# Design review: a minibinder against a Bacteroidota methyltransferase domain-containing protein

The target is a methyltransferase domain-containing protein from Bacteroidota.

Target sequence: MEPNKTTIAVGIFDKLANLYQERFMDVSLYADSFHTFCNAVSEPDASILEVACGPGNNTRFLLDIRPDFKIHGTDLAPAMLELARQNNPEAVFSLLDCRQINTLNQQFDAILCGFAFPYLSKTEAIQFINDASTQLLPGGILYISTMEDDNSKSDWQAGSTGDKIFMNYHEAGYLIPALESARFNLIYEDRKRYVSGEKPVTDLILIVRKTVS

Starting binder sequence: SAEENQAMFNRMLAFLRRLRDHLLGLPPEMTGEARELKSMMRELIFAIRMFAEANGIEITPEVERFLEENQRLAQ

The predicted pose of the binder on its target:
């Protein structure tokens, strides 16, 4: 017997609910990690670099918790930066590729890298970790999150506009040693498991502190 | 059951309201994000009508107006 209309309609609803949560609700899904980040960055008026800030939803969430933060958000999309400025008039935004954070003539109390890692190869992710270590003050905080799976499963996926984008999975098995080699100590590790479309997805969230010495 | 079907129908309507509220709250220049939300709204309205028909759920005049307004907004 072919699928009935009830099954088809519920399937469409489940697909759309998962897509909405993945695309638009990621701020609330990560609220506990953002609170942990804000608590770990204890310096008043701390200087924060936010990488791949998009339209500034995470920026807004952070500033609602810690209005004293001095956030500099960066992204590759000028249209996203314009929205980020509108959503966060108290913050500063500029065009910057996250692979080029070493060109900033400033060190930060913290760096938040939300979902840039899926767009970075394994080599680029490790290089970013090293760059972040040099751009952080001693005791500084790095927040990273990524889709976690075997790196060899990285593949092309259709983006929200229909264009194909190569998406990378990353592994704690190489990320954590790279962080340790870059003089970071792990202070928070969590995983968020959900379904995107019909595939199970694990997001890995790491918060680390640069050594003081 | 009829109770479970009505609950599911109500969840679909609540989700459509959430999509509409999100769309209305977007700055006008977020055209890519708006287009994505509109596409989701159109698919969801289709699913709502299919579910109601398949399960004998009456679409009241209030719900019909809500669906029509959101269909127009999602164009």
């Amino acid at each position: 017997m072919e699928p009935n209309k009830t099954t088809i309609a519920v399937g469409i609803f489940d697909k759309l609910a998962n897509l909405y949560q993945e695309r638009f609700m990621d701020v609330s899904l990560y609220a506990d990690s953002f609170h942990t980040f804000c608590n770990a960055v204890s310096e008043p008026d701390a200087s924060i670099l936010e990488v791949a800030c998009g339209p500034g939803n995470n920026t807004r969430f952070l500033l609602d918790i810690r209005p004293d933060f001095k956030i500099h958000g960066t992204d590759l999309a000028p249209a996203m930066l314009e929205l980020a400025r509108q959503n966060n008039p108290e913050a500063v935004f500029s065009l910057l590729d996250c692979r080029q954070i070493n060109t900033l003539n400033q060190q930060f109390d913290a760096i938040l890298c939300g979902f840039a890692f899926p767009y970075l190869s394994k080599t680029e992710a490790i290089q970013f970790i090293n760059d972040a270590s040099t751009q952080l003050l001693p005791g500084g905080i790095l927040y990273i999150s990524t889709m976690e799976d075997d790196n060899s499963k990285s593949d092309w996926q259709a983006g929200s506009t229909g264009d194909k984008i190569f998406m990378n999975y990353h592994e704690a098995g190489y990320l954590i040693p790279a962080l340790e080699s870059a003089r970071f100590n792990l202070i928070y590790e969590d995983r968020k498991r959900y379904v995107s479309g019909e595939k199970p997805v694990t997001d890995l969230i790491l918060i680390v502190r640069k050594t003081v010495s | 059951s009829a109770e479970e079907n009505q609950a599911m129908f109500n969840r679909m309507l609540a989700f459509l309201r959430r999509l509409r509220d999100h769309l209305l709250g977007l700055p006008p220049e977020m055209t890519g994000e708006a287009r994505e939300l509109k596409s989701m709204m159109r698919e969801l309205i289709f699913a709502i009508r299919m579910f109601a028909e398949a399960n004998g759920i009456e679409i009241t005049p209030e719900v019909e107006r809500f669906l029509e307004e959101n269909q127009r907004l999602a164009q």

All structures and binding effects here are computed, and only experiments could confirm them.

## Met12Tyr + Pro27His + Leu37Phe + Met50Asp

These substitutions reduce predicted binding, so the starting design remains the reference, the best design so far. In that design, binder Met12 in helix 1 lies against target Ala9, Val10 and Phe13. In helix 2, binder Leu37 meets target Tyr20 and Phe24, and binder Met50 meets target Lys5, Ile8 and Ala9. Bulky rings or a charge may disturb this largely nonpolar packing, but the mutant cannot be placed reliably.

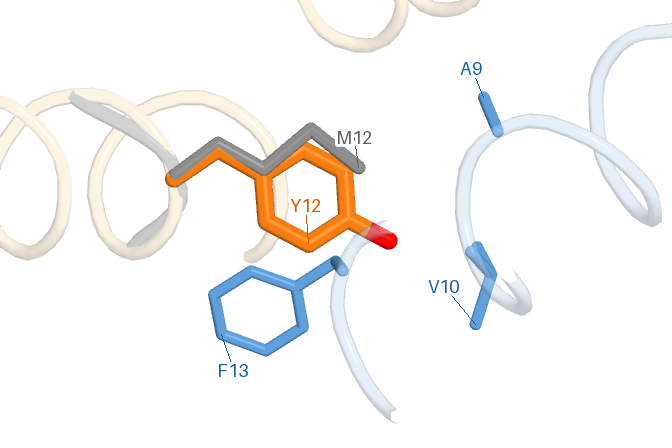
Met12Tyr overlaid on the reference pose, with the old side chain gray, the new one orange, and target Ala9, Val10 and Phe13 blue. These views use one predicted model apiece and draw its polar contacts as dashes; the text goes by what most predictions agree on, which may be fewer bonds.

## Glu29Phe

Glu29Phe improves predicted binding and becomes the reference. The glutamate, in the loop between binder helices 1 and 2, has no consistent partner, whereas phenylalanine rests against target Tyr119, Ile165 and Met167. An aromatic ring probably suits this hydrophobic patch better than a carboxylate, which is costly to take out of water. The binder also shifts, bringing its Arg18 against target Leu83 and into hydrogen bonds with target Gln86 and Asn87.

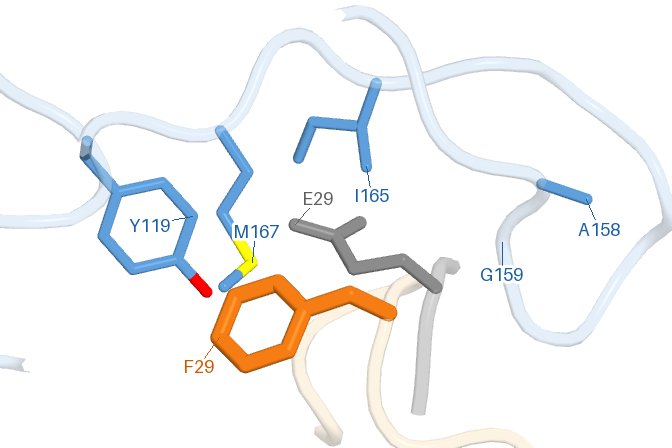
Glu29Phe near target Tyr119, Ile165 and Met167, with the previous binder overlaid on the new pose.

## Thr31Leu

The Thr31Leu mutant is a poorer predicted binder and is set aside. At the start of binder helix 2, threonine fits against target loop residues Gly159 and Ser160, while leucine only grazes target Gln157, Ala158 and Gly159. The larger side chain seems to fit less closely, and a new hydrogen bond from binder Lys38 to the target Ser160 backbone does not compensate.

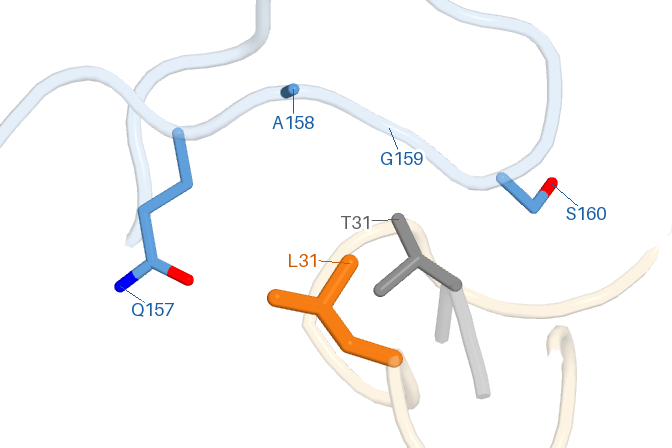
Thr31Leu beside target Gln157, Ala158, Gly159 and Ser160.

## Phe15Val + Leu26Tyr + Met40Ile + Met50Ile

Predicted binding is greatly reduced by this combination, and the reference stands. Before substitution, binder Phe15 and Met40 cover target Leu16 and Tyr20 from separate helices, while binder Leu26 in the loop only brushes target Met80. Valine and isoleucine branch near the backbone and may follow the target surface less well. With no dependable pose for the mutant, the cause remains open.

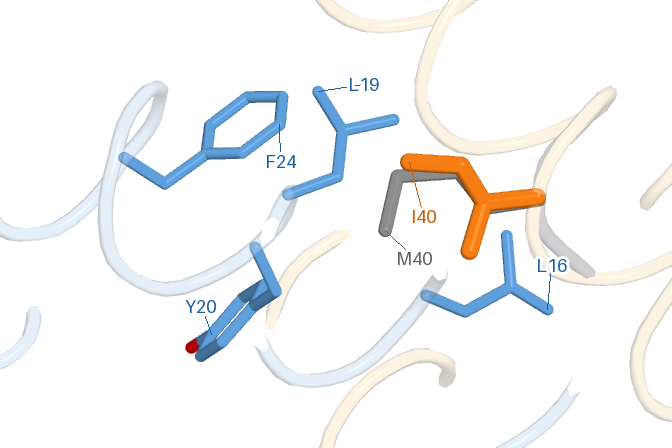
Met40Ile overlaid on the reference pose near target Leu16, Leu19, Tyr20 and Phe24.

## Glu43Leu + Phe51Tyr

This helix 2 pair leaves predicted binding essentially unchanged and is not kept. Binder position 43 gives up its salt bridge to target Lys15, but still touches target Leu16 and now reaches Ile12. Binder Tyr51 covers target Thr6, Ala9 and Val10 as phenylalanine does. The added nonpolar packing may offset the lost charge pair.

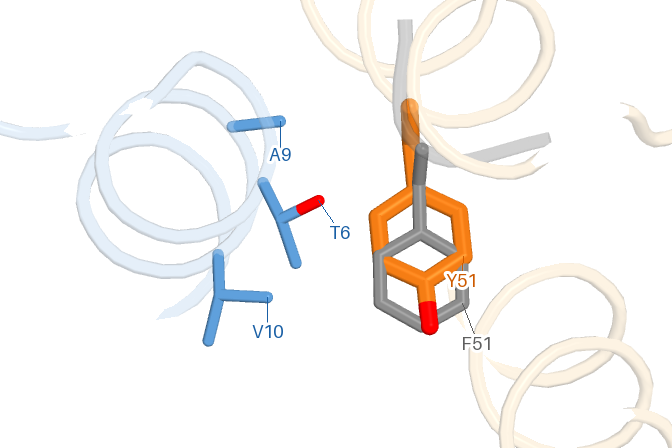
Phe51Tyr beside target Thr6, Ala9 and Val10.

## Glu36Gln

With Glu36Gln, predicted binding is about the same, so the reference keeps glutamate. The salt bridge from this helix 2 position to target Arg23 becomes a hydrogen bond, and glutamine also leans on target Arg23 and Phe24. A neutral polar partner appears sufficient here.

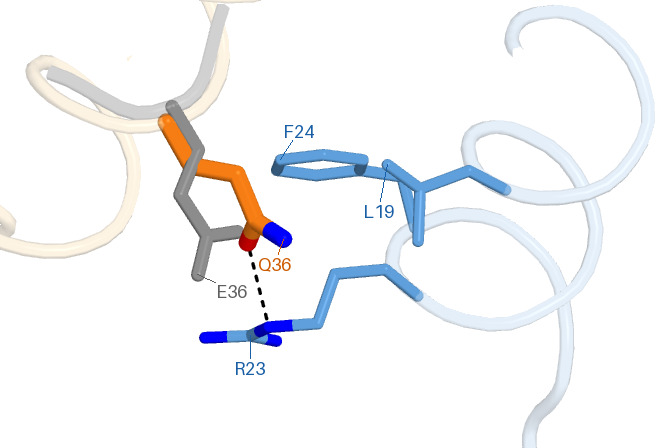
Glu36Gln with target Leu19, Arg23 and Phe24.

## Phe15Gln

Phe15Gln makes a much poorer predicted binder and is discarded. From binder helix 1, phenylalanine spans target Phe13, Leu16, Ala17 and Tyr20, of which glutamine retains only Phe13. Binder Arg18 also loses target Leu83, Gln86 and Asn87, although the binder loop gains some packing. A polar amide is probably a poor cover for this hydrophobic helix face.

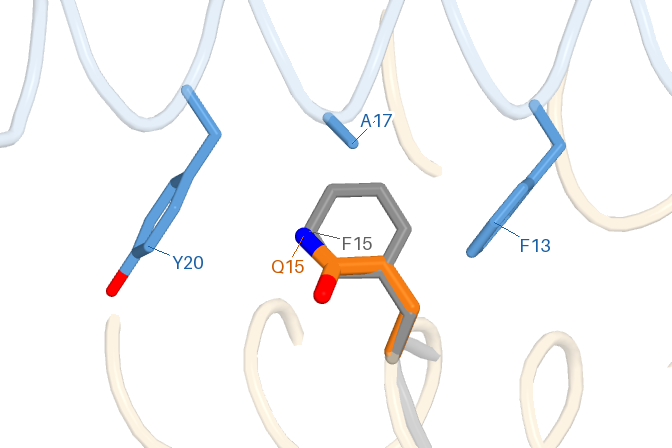
Phe15Gln near target Phe13, Ala17 and Tyr20, with the reference overlaid on the mutant pose.

## Gln6Arg + Phe29Glu + Ser39Ala + Thr60Ser

Together these reduce predicted binding, and none is carried forward. Binder positions 6, 39 and 60 have no lasting target contact before or after. Restoring glutamate at binder position 29 removes the packing against target Tyr119, Ile165 and Met167, leaving a faint contact with target Asp64. This reversal of the earlier gain is the likeliest cause, though it is not tested alone here.

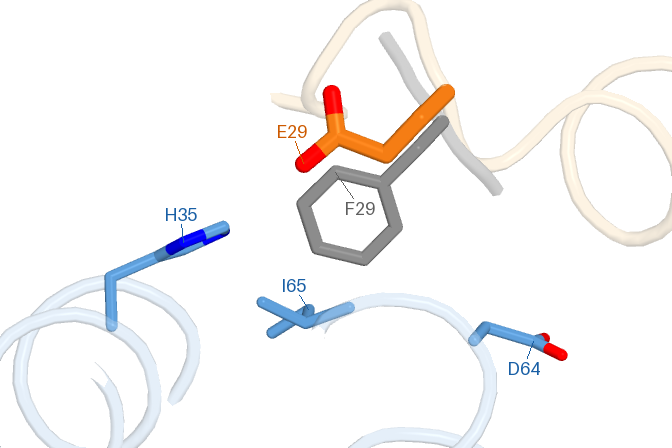
Phe29Glu near target His35, Asp64 and Ile65, with the reference overlaid on the mutant pose.

## Arg18Gln + Leu44Gly

This double mutant is a better predicted binder and becomes the reference. In helix 1, binder Gln18 stays against target Tyr20 and Leu83 but lacks arginine's hydrogen bonds to target Gln86 and Asn87. In helix 2, binder Gly44 scarcely reaches target Leu16, which leucine had covered. These losses do not explain the improvement, and neither substitution can be credited separately.

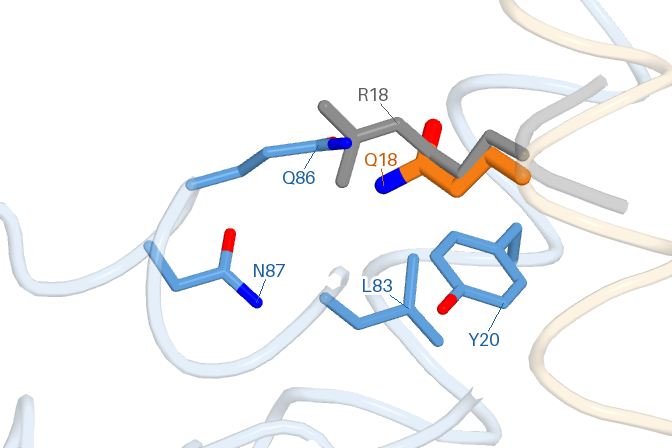
Arg18Gln with target Tyr20, Leu83, Gln86 and Asn87.

## Leu26Phe + Phe29Tyr + Ala47Lys + Ala54Arg

Predicted binding is sharply reduced for this mutant, which is not retained. In the binder loop, Phe26 reaches target Phe24, while Tyr29 gains a hydrogen bond to the target Phe115 backbone but loses target Ile165. In helix 2, binder Arg54 stays beside target Lys5, and binder Lys47 brings a long, charged side chain against target Ile12 and Phe13. Neighboring binder Glu43 loses its salt bridge and Phe46 its packing, which suggests crowding, although any of the substitutions could contribute.

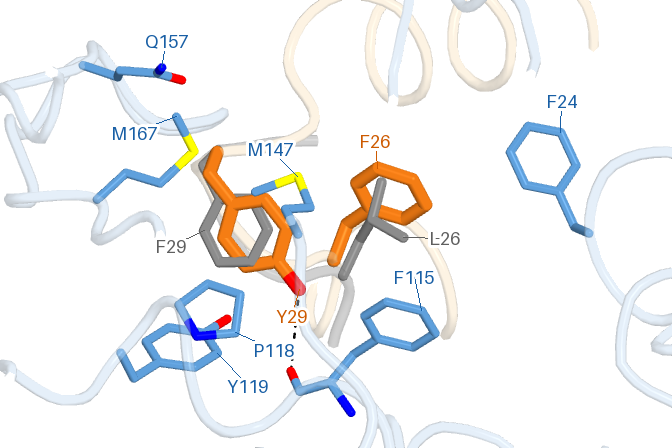
Phe29Tyr and Leu26Phe among target Phe24, Phe115, Pro118, Tyr119 and Met167.

## Ala34Met + Leu37Pro

The pair yields a far poorer predicted binder, leaving the reference in place. There, binder Ala34 sits against target Ser160 and binder Leu37 against target Tyr20 and Phe24; the mutant has no trustworthy placement. Proline lacks the backbone hydrogen needed for helical bonding and may distort helix 2, while methionine may be too large for alanine's space.

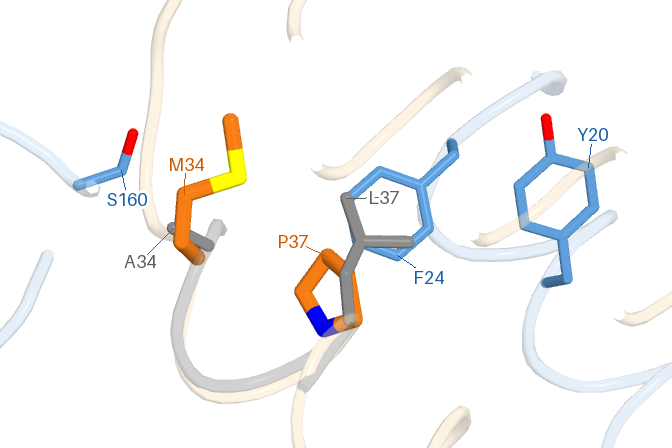
Leu37Pro and Ala34Met overlaid on the reference pose near target Tyr20, Phe24 and Ser160.

## Asn5Asp + Phe15Leu + Leu24Gln + Glu43Met

Predicted binding is improved, and all four substitutions enter the reference. Binder Leu15 loses target Tyr20 but keeps Phe13, Leu16 and Ala17, so the comparison with glutamine suggests that nonpolar coverage matters more than aromaticity. Binder Met43 gives up the salt bridge and lies on target Ile12 and Leu16, as leucine did earlier without a net gain. In helix 1, binder position 5 still has no steady partner and position 24 still skims target Ala79. The source of the improvement is not isolated.

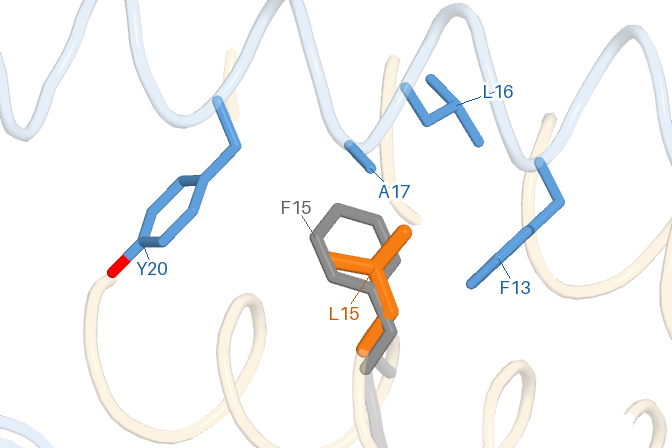
Phe15Leu beside target Phe13, Leu16, Ala17 and Tyr20.

## Pro27Met + Glu33Thr

These substitutions strongly reduce predicted binding and are dropped. Binder Met27 keeps proline's contacts with target Phe115 and Tyr119, but its loop neighbors Phe29 and Met30 lose target Phe115. In helix 2, the shorter binder Thr33 retains target Phe24 while losing both packing and a hydrogen bond with target Ser196. A looser loop, the missing bond or both may be responsible.

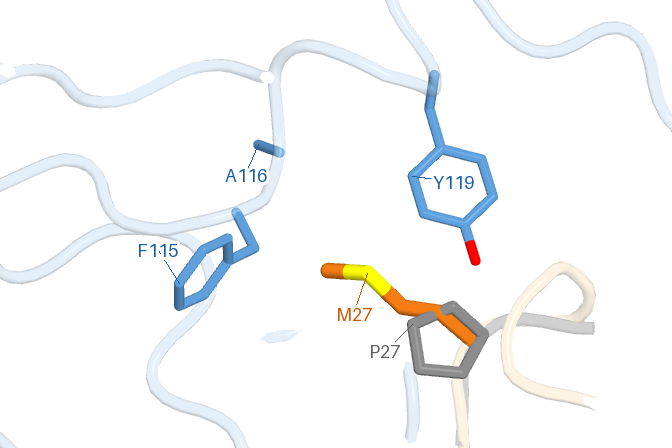
Pro27Met with target Phe115, Ala116 and Tyr119.

## Asp21Tyr + Pro28Leu + Ala47Tyr + Met50Trp

The mutant is a poorer predicted binder, so the reference holds. On the binder helices, Tyr21 adds target Ala79 and Glu82, and Tyr47 adds target Phe13. However, binder Trp50 loses target Ala9, and binder Leu28 in the loop loses target Tyr119 while keeping its backbone hydrogen bond to target Ser160. Binder Met8, Phe29 and Phe46 also shed contacts, suggesting that the added bulk displaces existing packing.

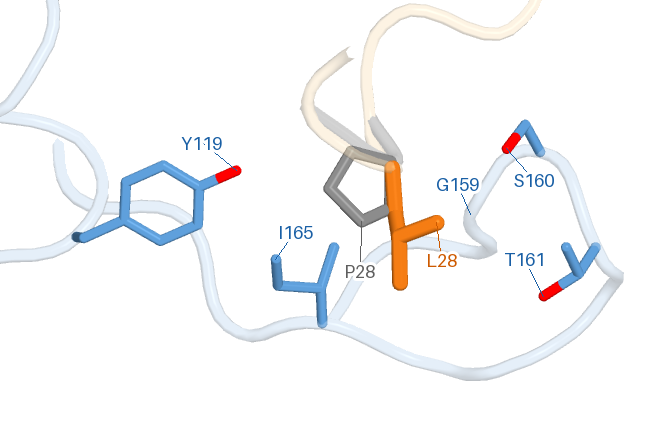
Pro28Leu near target Tyr119, Gly159, Ser160 and Ile165.

## His22Lys + Pro27Phe

With this pair, predicted binding is much reduced, and neither substitution is kept. In the reference, binder His22 in helix 1 hydrogen bonds to target Tyr20 and nestles among target Phe24, Pro55, Met80 and Leu83. A flexible, charged lysine probably suits that mostly nonpolar site badly, and replacing binder Pro27 may again loosen the loop. The mutant's pose is too uncertain to distinguish these explanations.

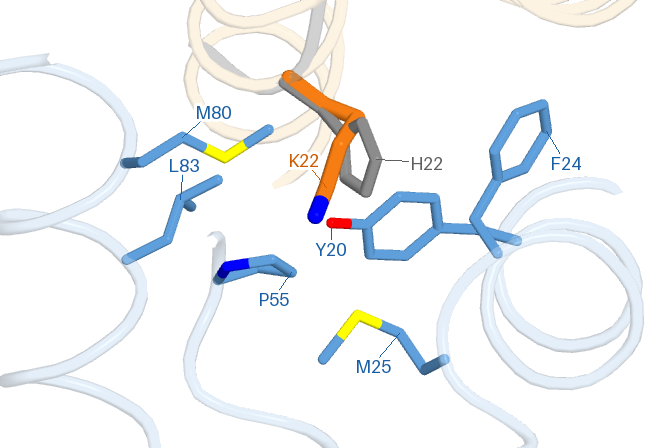
His22Lys overlaid on the reference pose among target Tyr20, Phe24, Pro55, Met80 and Leu83.

## Gln18Asn + Leu26Gly + Phe29Asp + Met30Gln

This combination is a far poorer predicted binder and is set aside. In the reference, binder Gln18 touches target Leu83, binder Met30 touches target Phe115, and binder Phe29 sits among target Phe115, Pro118, Tyr119, Ile165 and Met167. No convincing pose emerges for the mutant. Aspartate plausibly shares glutamate's mismatch with that patch, and glycine may add unwanted loop flexibility.

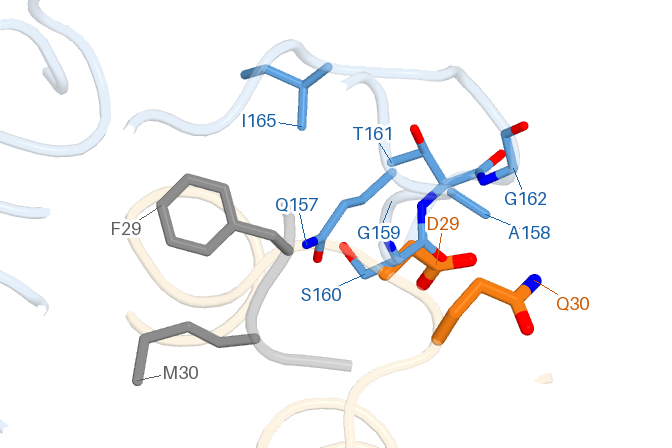
Phe29Asp and Met30Gln overlaid on the reference pose near target Gln157 through Gly162 and Ile165.

## Phe29Glu + Gly44Leu

Restoring these two starting residues greatly reduces predicted binding, and the reference is retained. Binder Leu44 packs against target Leu16 again, but binder Glu29 finds no stable partner. The binder shifts, with its Gln18 and Asp21 leaving target Leu83 and its His22 leaving target Pro55. Loss of the loop's aromatic anchor fits the earlier results, though a contribution from position 44 cannot be excluded.

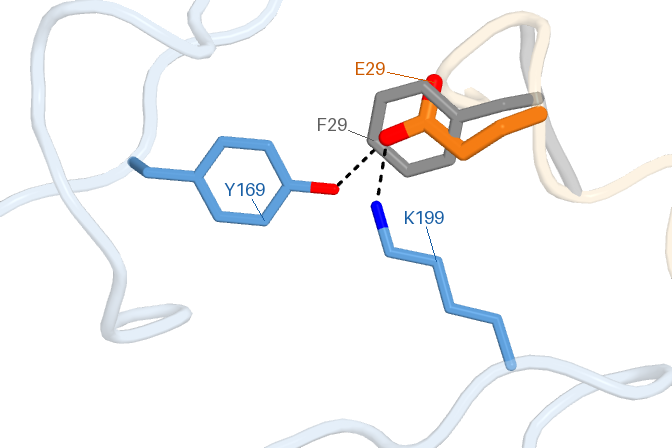
Phe29Glu with target Tyr169 and Lys199, the reference overlaid on the mutant pose.

## The final design and what the target favors

The best design is Asn5Asp + Phe15Leu + Arg18Gln + Leu24Gln + Glu29Phe + Glu43Met + Leu44Gly. It is a much better predicted binder than the start, with a confidently modelled interface.

Final binder sequence: SAEEDQAMFNRMLALLRQLRDHLQGLPPFMTGEARELKSMMRMGIFAIRMFAEANGIEITPEVERFLEENQRLAQ

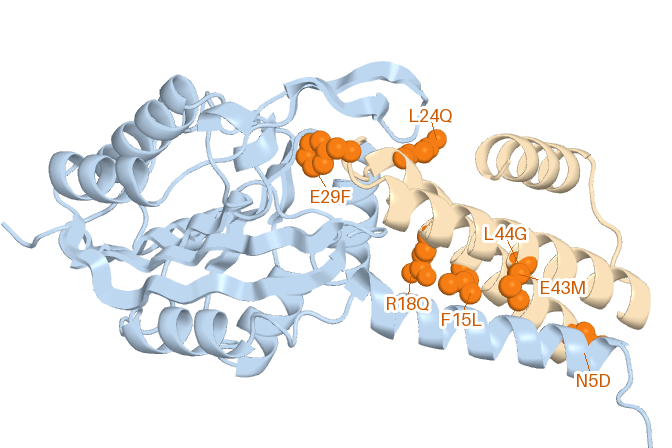
The final complex, with the target pale blue, the binder pale orange and side chains that differ from the start as orange spheres.

The predictions favor nonpolar coverage of the target's helical surface from Lys5 to Phe24, supplied by binder Met8, Met12, Leu15, Leu19, Leu37, Met40, Met43, Phe46, Ala47, Met50 and Phe51. Binder position 15 accommodates leucine or phenylalanine. They also favor phenylalanine at binder position 29, facing target Phe115, Pro118, Tyr119, Ile165 and Met167; this is the only improvement traced to a single substitution.

Near that anchor, binder Thr31 is preferred to leucine. Binder His22, Pro27, Pro28 and Glu33 seem worth keeping for their hydrogen bonds or loop shape, although the evidence comes from combined substitutions. The salt bridges to target Lys15 and Arg23 appear replaceable.

The predictions disfavor glutamine at binder position 15 and acidic residues at 29. Less certainly, they argue against proline within helix 2 and large side chains at binder position 47.